The target is a tetratricopeptide repeat protein from Lysinibacillus, possibly a single domain of it: MKNKAIDTMISGLKEPLTDLEKSSAFIYIGQLYVDLKEYNKASEYFHKGLKIVEHQEFYFSPNFSKIIKIFIKNEELEKATYWLENFKRRIPFDKKFSKTR

The starting binder is a nanobody, numbered sequentially along its chain: QVQLQESGGGTVQPGGSLKLSCSAAPEITSRYYALGWFRQAPGQEREFVAGISLNDGSTYYADSVKGRFTISRDNAMNAVYLQMNSVKAEDTAVYYCAAAGDIFLIRRRSFLDYWGQGTQVTVSS

Predicted complex (target, then binder):
Amino acid sequence: MKNKAIDTMISGLKEPLTDLEKSSAFIYIGQLYVDLKEYNKASEYFHKGLKIVEHQEFYFSPNFSKIIKIFIKNEELEKATYWLENFKRRIPFDKKFSKTR
Amino acid sequence: QVQLQESGGGTVQPGGSLKLSCSAAPEITSRYYALGWFRQAPGQEREFVAGISLNDGSTYYADSVKGRFTISRDNAMNAVYLQMNSVKAEDTAVYYCAAAGDIFLIRRRSFLDYWGQGTQVTVSS
Repeated sequence: MKNKAIDTMISGLKEPLTDLEKSSAFIYIGQLYVDLKEYNKASEYFHKGLKIVEHQEFYFSPNFSKIIKIFIKNEELEKATYWLENFKRRIPFDKKFSKTR
Repeated sequence: QVQLQESGGGTVQPGGSLKLSCSAAPEITSRYYALGWFRQAPGQEREFVAGISLNDGSTYYADSVKGRFTISRDNAMNAVYLQMNSVKAEDTAVYYCAAAGDIFLIRRRSFLDYWGQGTQVTVSS
């Protein structure tokens, strides 16, 4: 099920997507890799997804705290710090970013 | 295990109304932040109908149903509804509930891997 879902998502990435759609797809693929306990691949997809929209406005998602936990679990503390600081700078836009840990 | 369950399908006259329901297992609503409806007429691919964000309640509609269909949710019931008004023969299809990571993905069939079993809506004169 999870491998079929990943194949489906990768096939969907071949469509013309907006940056927000592509970012969301990468983050979803990362979550599928977390379910498979493939944390290096999960971290890679999370980071790529966030980089696509790094300088764009986007609303808070409960997924962001989960993503930070995966960076920490994967011992990527620089990556965790980088994205926590990015999220903190977005608090004036969306106060929910203050919930990210 | 049934993670999404549609109900409410049936036969309705042109111009009539029908309300579809989709109940979602707690696992779905704890992981996926958008729910939506697709439909499939015979010989066609599933097409997006409507979606709703579980984060902020924002909604999206296919152009063919705007002004006639309304998607809504019940926070307490883990349920999403599709109110179909002013139905047309072209609305005849199997209607599927689907879950996506967020509202941006719900419109893209290619990113959906959790679907209900479908409920038939038939518009007949």

The site is largely helical. Target residues Met9, Gly12, Leu13, Leu17 and Ala25 form a nonpolar patch beside Leu20, Glu21, Ser24 and Tyr28. The binder's CDR3 loop covers this area, while CDR1 reaches target Tyr28, Asp35, Pro62, Asn63 and Lys66. All structures and binding changes described here come from computation, and none has been observed experimentally.

Each candidate is built on the template, the best design so far, and compared with it. Its edits are kept only if it becomes the new template.

## Binder positions 33 and 35

With asparagine in place of Tyr33 and methionine in place of Leu35, the candidate is a poorer predicted binder. Tyr33 rests against target Pro62 and Asn63 and hydrogen-bonds to Lys66, whereas binder Leu35 has no consistent contact. The candidate cannot be placed reliably, so the cause remains open.

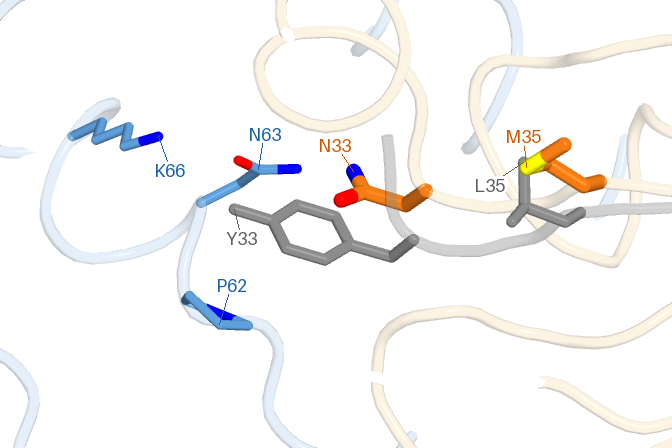
Asparagine in place of Tyr33 and methionine in place of Leu35, with old side chains gray, new ones orange, and target Pro62, Asn63 and Lys66 blue. These views use one predicted model apiece and draw its polar contacts as dashes; the text follows the consensus of the predictions, so the two can differ.

## Binder position 111

Tyrosine in place of Phe111 is predicted to bind more tightly and enters the template. The ring stays against target Met9, Gly12 and Ala25, loses its packing with Leu13 and Leu17, and adds hydrogen bonds to the backbone of Met9 and Leu13. These bonds may explain the gain, although other contacts also shift, including the loss of an unfavorable approach between binder Arg31 and target Lys2.

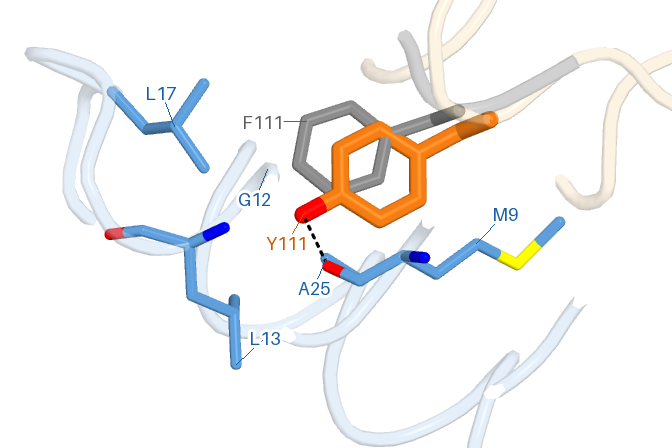
Tyrosine in place of Phe111, beside target Met9, Gly12, Leu13, Leu17 and Ala25.

## Binder positions 32 and 111

Aspartate in place of Tyr32, together with tryptophan in place of Tyr111, scores far below the template. Tyr32 both leans on and hydrogen-bonds to target Tyr28. Aspartate removes that ring, and tryptophan may crowd the nonpolar patch, but the modelled complex is too uncertain to confirm either explanation.

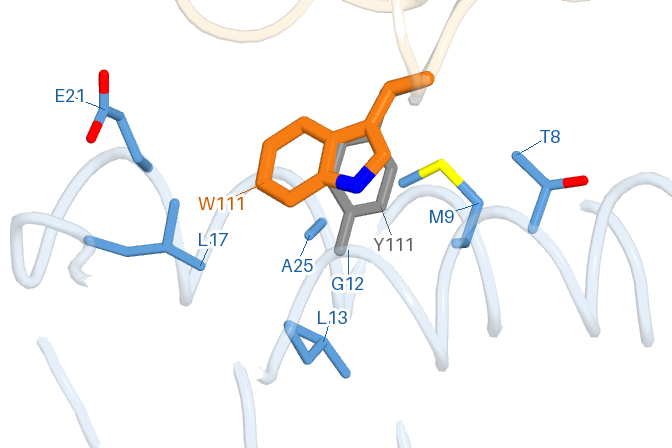
Tryptophan in place of Tyr111, near target Met9, Gly12, Leu13 and Ala25.

## Binder position 113

Serine in place of Asp113 gives a poorer predicted binder. It preserves the hydrogen bond to target Tyr28 but no longer lies against Met9. The shorter side chain may cover this edge less well, and new hydrogen bonds from binder Arg108 and Ser110 do not compensate.

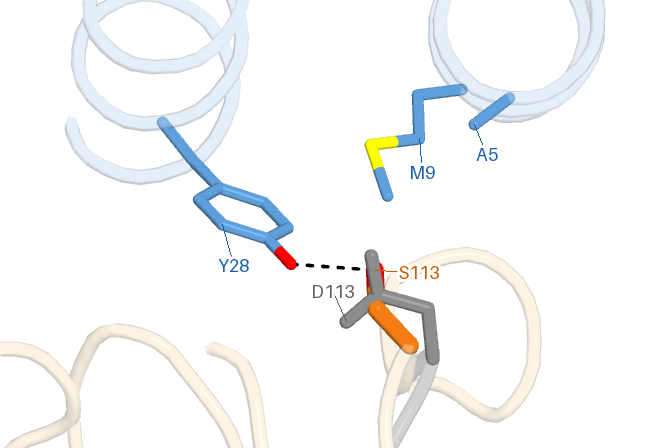
Serine in place of Asp113, with target Ala5, Met9 and Tyr28.

## Binder position 110

With glycine in place of Ser110, predicted binding weakens. Serine only grazes target Thr8 and Met9, so lost contact explains little. The candidate has no dependable placement, perhaps because glycine makes CDR3 more flexible.

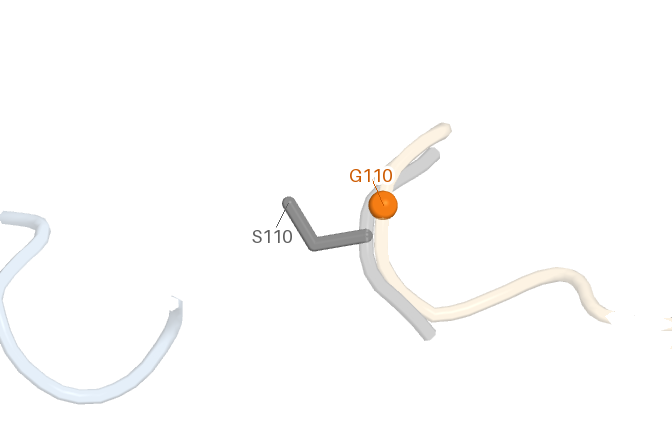
Glycine in place of Ser110, with no target residue near enough to draw.

## Binder positions 101 and 113

Tryptophan in place of Gly101, combined with serine in place of Asp113, scores far above the template, and both edits are adopted. Glycine offers almost no contact, whereas the broad indole ring lies against target Ile27, Tyr28, Gln31 and Asn63. Binder Leu105 also gains contact with target Glu21 and Tyr28, while Ser113 makes only glancing contact. Because the serine edit alone scores below the same template, tryptophan is the likely source of the gain.

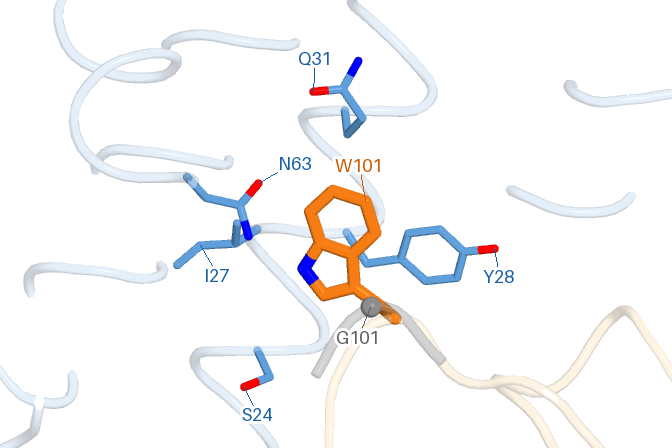
Tryptophan in place of Gly101, among target Ile27, Tyr28, Gln31 and Asn63.

## Binder positions 33 and 101

Asparagine in place of Tyr33 and phenylalanine in place of Trp101 leave predicted binding about level. Asn33 gives up hydrogen bonds to target Asn63 and Lys66. Phe101 loses target Gln31 but still covers Ile27, Tyr28 and Asn63. A smaller ring appears sufficient here, and the Tyr33 bonds seem dispensable in this setting.

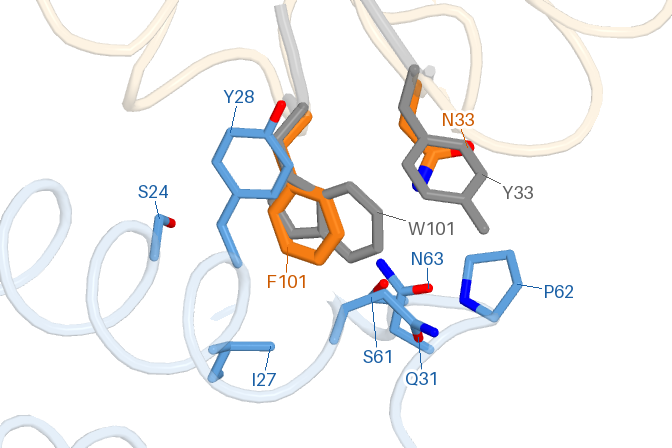
Phenylalanine in place of Trp101 and asparagine in place of Tyr33, near target Ile27, Tyr28, Pro62 and Asn63.

## Binder positions 101 and 111

The candidate with glycine in place of Trp101 and phenylalanine in place of Tyr111 is a far poorer predicted binder. It lacks both the ring that covers target Ile27 and Tyr28 and the hydroxyl that bonds to the target backbone. Its position is unresolved, but the decline agrees with the earlier gains at these positions.

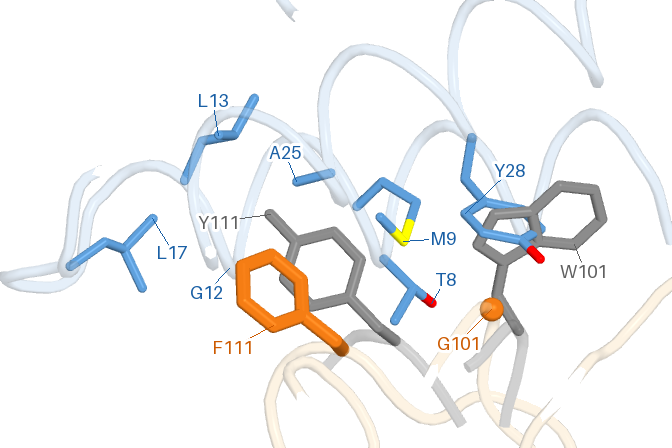
Phenylalanine in place of Tyr111 and glycine in place of Trp101, near target Met9, Leu13 and Tyr28.

## Binder positions 102 and 104

Serine in place of Asp102 with isoleucine in place of Phe104 scores below the template. Ser102 retains the hydrogen bond to target Ser24, and Ile104 still meets Leu20 and Glu21 while adding Ser24. The cost may be indirect, since binder Arg107 loses its salt bridge with target Glu21 and binder Leu105 leaves target Tyr28.

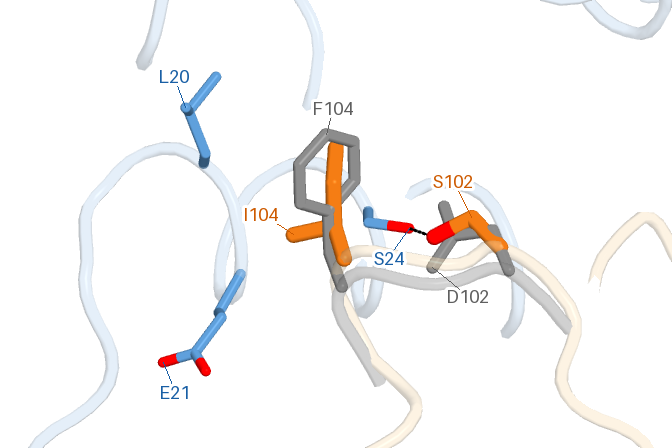
Isoleucine in place of Phe104 and serine in place of Asp102, beside target Leu20, Glu21 and Ser24.

## Binder positions 102 and 104, second pairing

With leucine in place of Asp102 and asparagine in place of Phe104, the candidate is predicted to bind far more weakly. Leucine's side chain cannot hydrogen-bond to target Ser24, and polar asparagine is a poor partner for Leu20. Either mismatch could matter, though no trustworthy arrangement emerges.

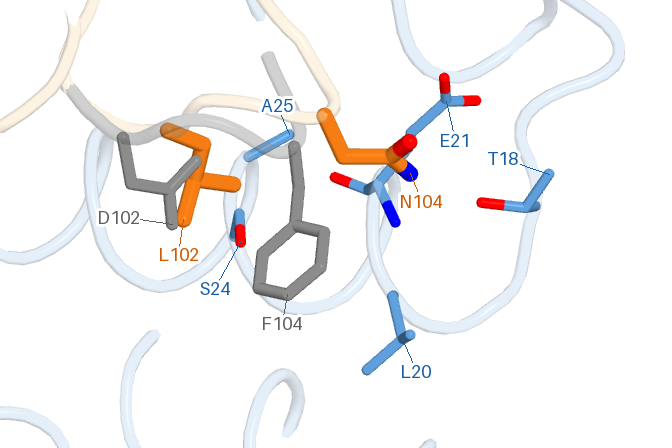
Asparagine in place of Phe104 and leucine in place of Asp102, overlaid on the earlier design's pose near target Leu20, Glu21 and Ser24.

## Binder positions 33 and 111

Asparagine in place of Tyr33 plus isoleucine in place of Tyr111 scores far below the template. Asn33 makes no lasting contact. Ile111 still touches target Met9 and Gly12 but loses Ala25 and the backbone hydrogen bonds. Since Asn33 is tolerated alongside Phe101, isoleucine is the likelier cause, though it is not tested alone.

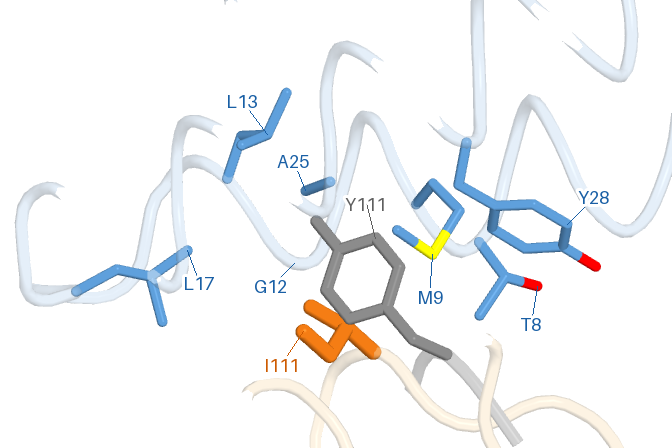
Isoleucine in place of Tyr111, near target Met9, Gly12, Leu13 and Ala25.

## Binder positions 101 and 111, second pairing

Proline in place of Trp101 and phenylalanine in place of Tyr111 make a much poorer predicted binder. Proline keeps only target Tyr28, abandoning Ile27, Gln31 and Asn63, and may also constrain the loop. Phe111 still occupies the nonpolar patch, without the backbone bonds. The larger loss of contact is at 101, although the effects cannot be separated.

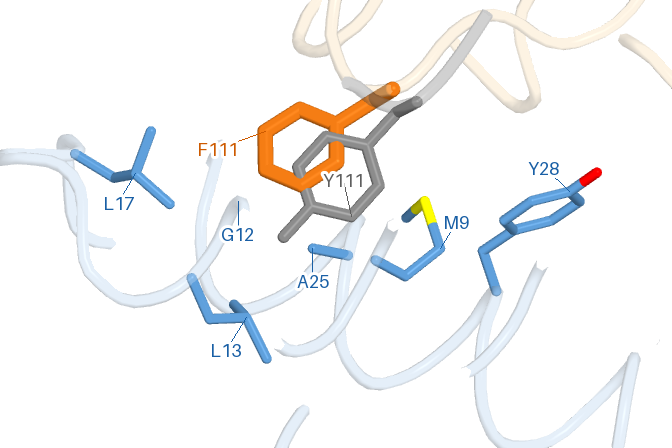
Phenylalanine in place of Tyr111, with target Met9, Gly12, Leu17 and Ala25.

## Binder positions 33 and 111, second pairing

Predicted binding is far weaker with tryptophan in place of Tyr33 and aspartate in place of Tyr111. Tryptophan lacks the hydroxyl suited to target Asn63 and Lys66, and aspartate would bring a charge into the nonpolar patch. Burying that charge is plausibly costly, but the candidate's binding mode remains undetermined.

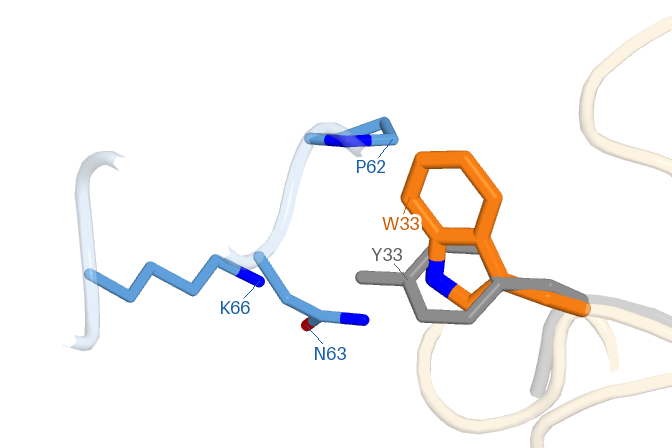
Tryptophan in place of Tyr33, overlaid on the earlier design's pose beside target Pro62, Asn63 and Lys66.

## Binder positions 107 and 110

Histidine in place of Arg107 with threonine in place of Ser110 yields a better predicted binder, which becomes the template. Histidine exchanges a salt bridge with target Glu21 for a hydrogen bond and close packing against the same residue. Threonine, larger than serine by a methyl group, settles against target Thr8. A closer fit at either position may outweigh the lost contacts of binder Leu105 with target Tyr28 and of binder Arg108 against Glu21.

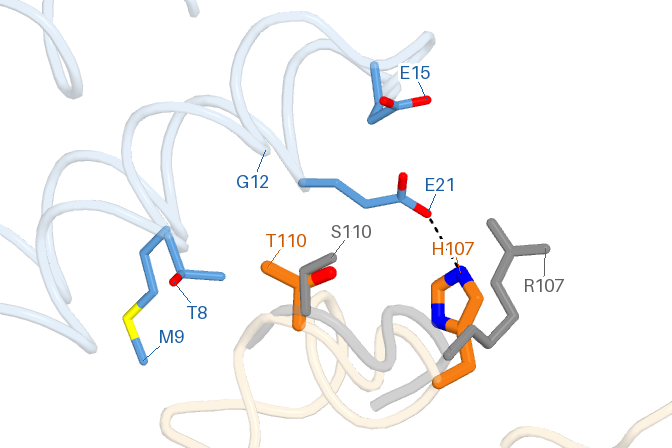
Threonine in place of Ser110 and histidine in place of Arg107, near target Thr8, Met9 and Glu21.

## Binder position 101

Tyrosine in place of Trp101 scores about level with the template, so tryptophan stays. The new ring keeps target Ile27, Tyr28 and Asn63, trading Gln31 for Ser24. As with phenylalanine, this suggests that aromatic coverage matters more than the identity of the ring.

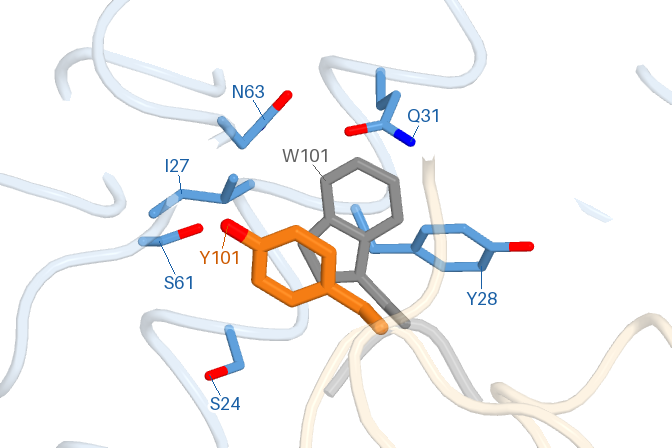
Tyrosine in place of Trp101, among target Ser24, Ile27, Tyr28 and Asn63.

## Binder positions 33 and 104

A candidate with arginine in place of Tyr33 and lysine in place of Phe104 is predicted to bind much more weakly. Arg33 only skims target Pro62, on which the tyrosine now rests. Lys104 keeps target Leu20 but loses Glu21, forming no salt bridge despite the opposite charges. Flexible charged chains probably cover these surfaces less well than rings.

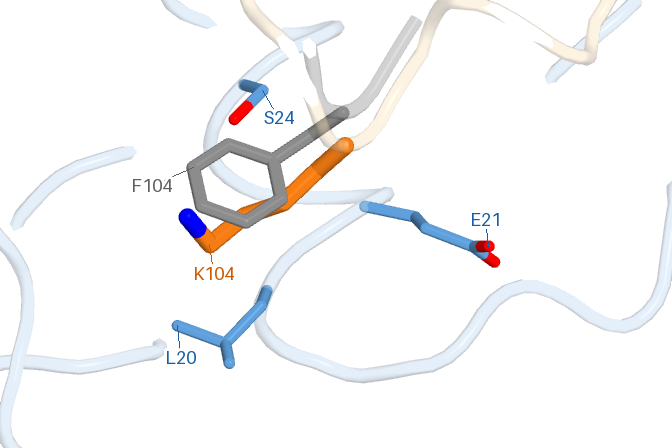
Lysine in place of Phe104, beside target Leu20, Glu21 and Ser24.

## Binder positions 31 and 111

Tyrosine in place of Arg31 and valine in place of Tyr111 score below the template. Tyr31 swaps the salt bridge with target Asp35 for a hydrogen bond and lies along Gln31, Leu32 and Asp35. Valine, like isoleucine, loses target Ala25 and the backbone bonds. It may underfill the patch, though the lost salt bridge could also contribute.

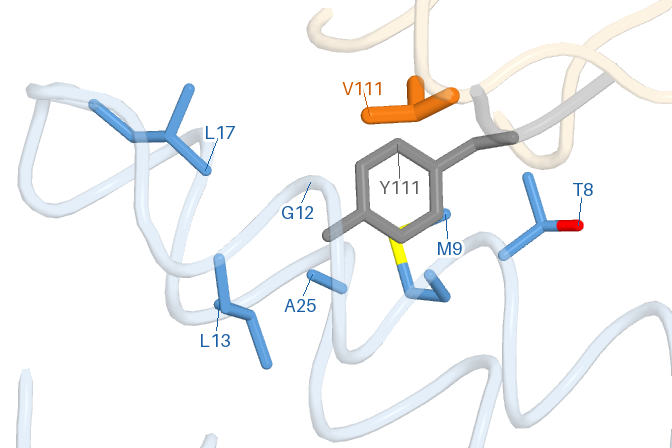
Valine in place of Tyr111, near target Met9, Gly12, Leu13 and Ala25.

## Binder positions 31 and 110

With methionine in place of Arg31 and proline in place of Thr110, the result is a poorer predicted binder. Methionine touches target Gln31 but cannot form the salt bridge with Asp35. Proline scarcely reaches target Thr8, and neighboring binder Tyr111 loses contact with target Gly12. Both the missing charge and an altered loop shape are plausible causes.

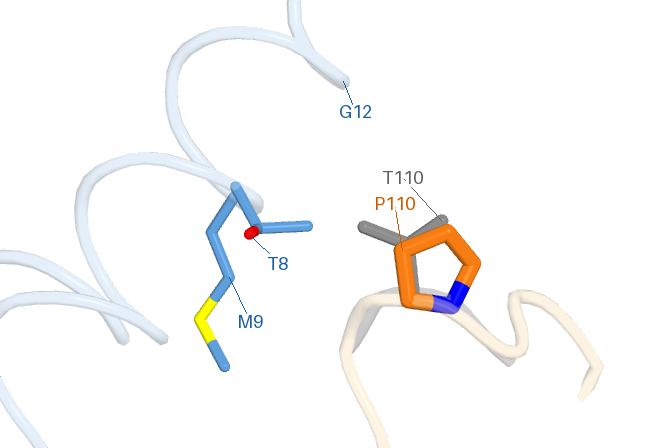
Proline in place of Thr110, beside target Thr8, Met9 and Gly12.

## Binder positions 32 and 111, second pairing

Phenylalanine in place of both Tyr32 and Tyr111 leaves predicted binding essentially unchanged, and the template stands. Phe32 rests on target Tyr28 without the hydrogen bond. Phe111 loses the backbone bonds but adds packing with target Leu13 and Leu17, while binder Arg108 and Thr110 gain hydrogen bonds to target Pro16 and Glu15, respectively. The earlier advantage of tyrosine at 111 therefore seems to depend on context.

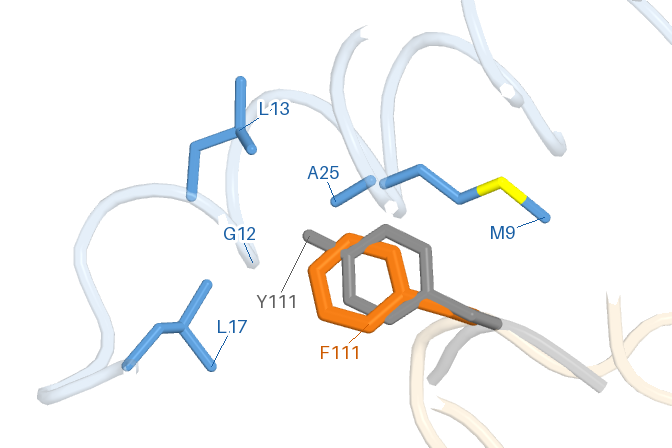
Phenylalanine in place of Tyr111, among target Met9, Gly12, Leu13, Leu17 and Ala25.

## The resulting design and its interface

The best design carries Trp101, His107, Thr110, Tyr111 and Ser113. It is a far better predicted binder than the starting nanobody, and its interface is modelled with confidence.

Its sequence is: QVQLQESGGGTVQPGGSLKLSCSAAPEITSRYYALGWFRQAPGQEREFVAGISLNDGSTYYADSVKGRFTISRDNAMNAVYLQMNSVKAEDTAVYYCAAAWDIFLIHRRTYLSYWGQGTQVTVSS

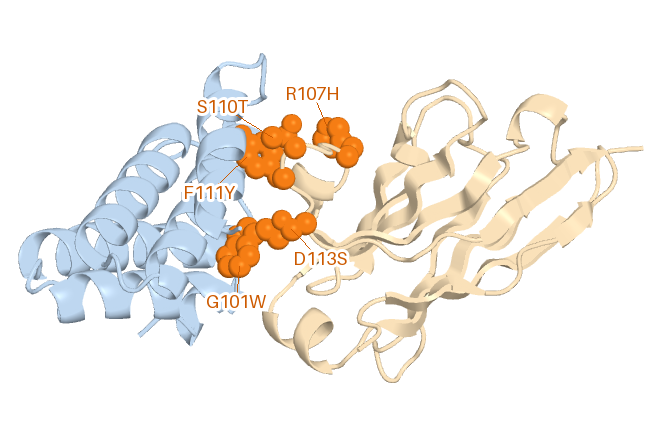
The whole final complex, with the target pale blue, the binder pale orange and the side chains that differ from the start as orange spheres.

The predictions favor a binder with aromatic residues at two CDR3 positions. Position 101 should cover target Ile27, Tyr28 and Asn63, with tryptophan, tyrosine or phenylalanine. Position 111 should fill the patch around target Met9, Gly12 and Ala25, with tyrosine or, in some settings, phenylalanine.

Around these, they favor a ring at 32 against target Tyr28, arginine at 31 facing Asp35, aspartate at 102 bonded to Ser24, and phenylalanine at 104 against Leu20. The pair His107 and Thr110 suits target Glu21 and Thr8, with binder Leu105 and Arg108 also gathered around Glu21. Tyr33 appears less essential, and Ser113 has no demonstrated benefit of its own.

The predictions disfavor glycine or proline at 101 and 110, aliphatic, charged or oversized residues at 111, and polar residues at 104. Most of these warnings come from paired edits, so they are less certain for any single position.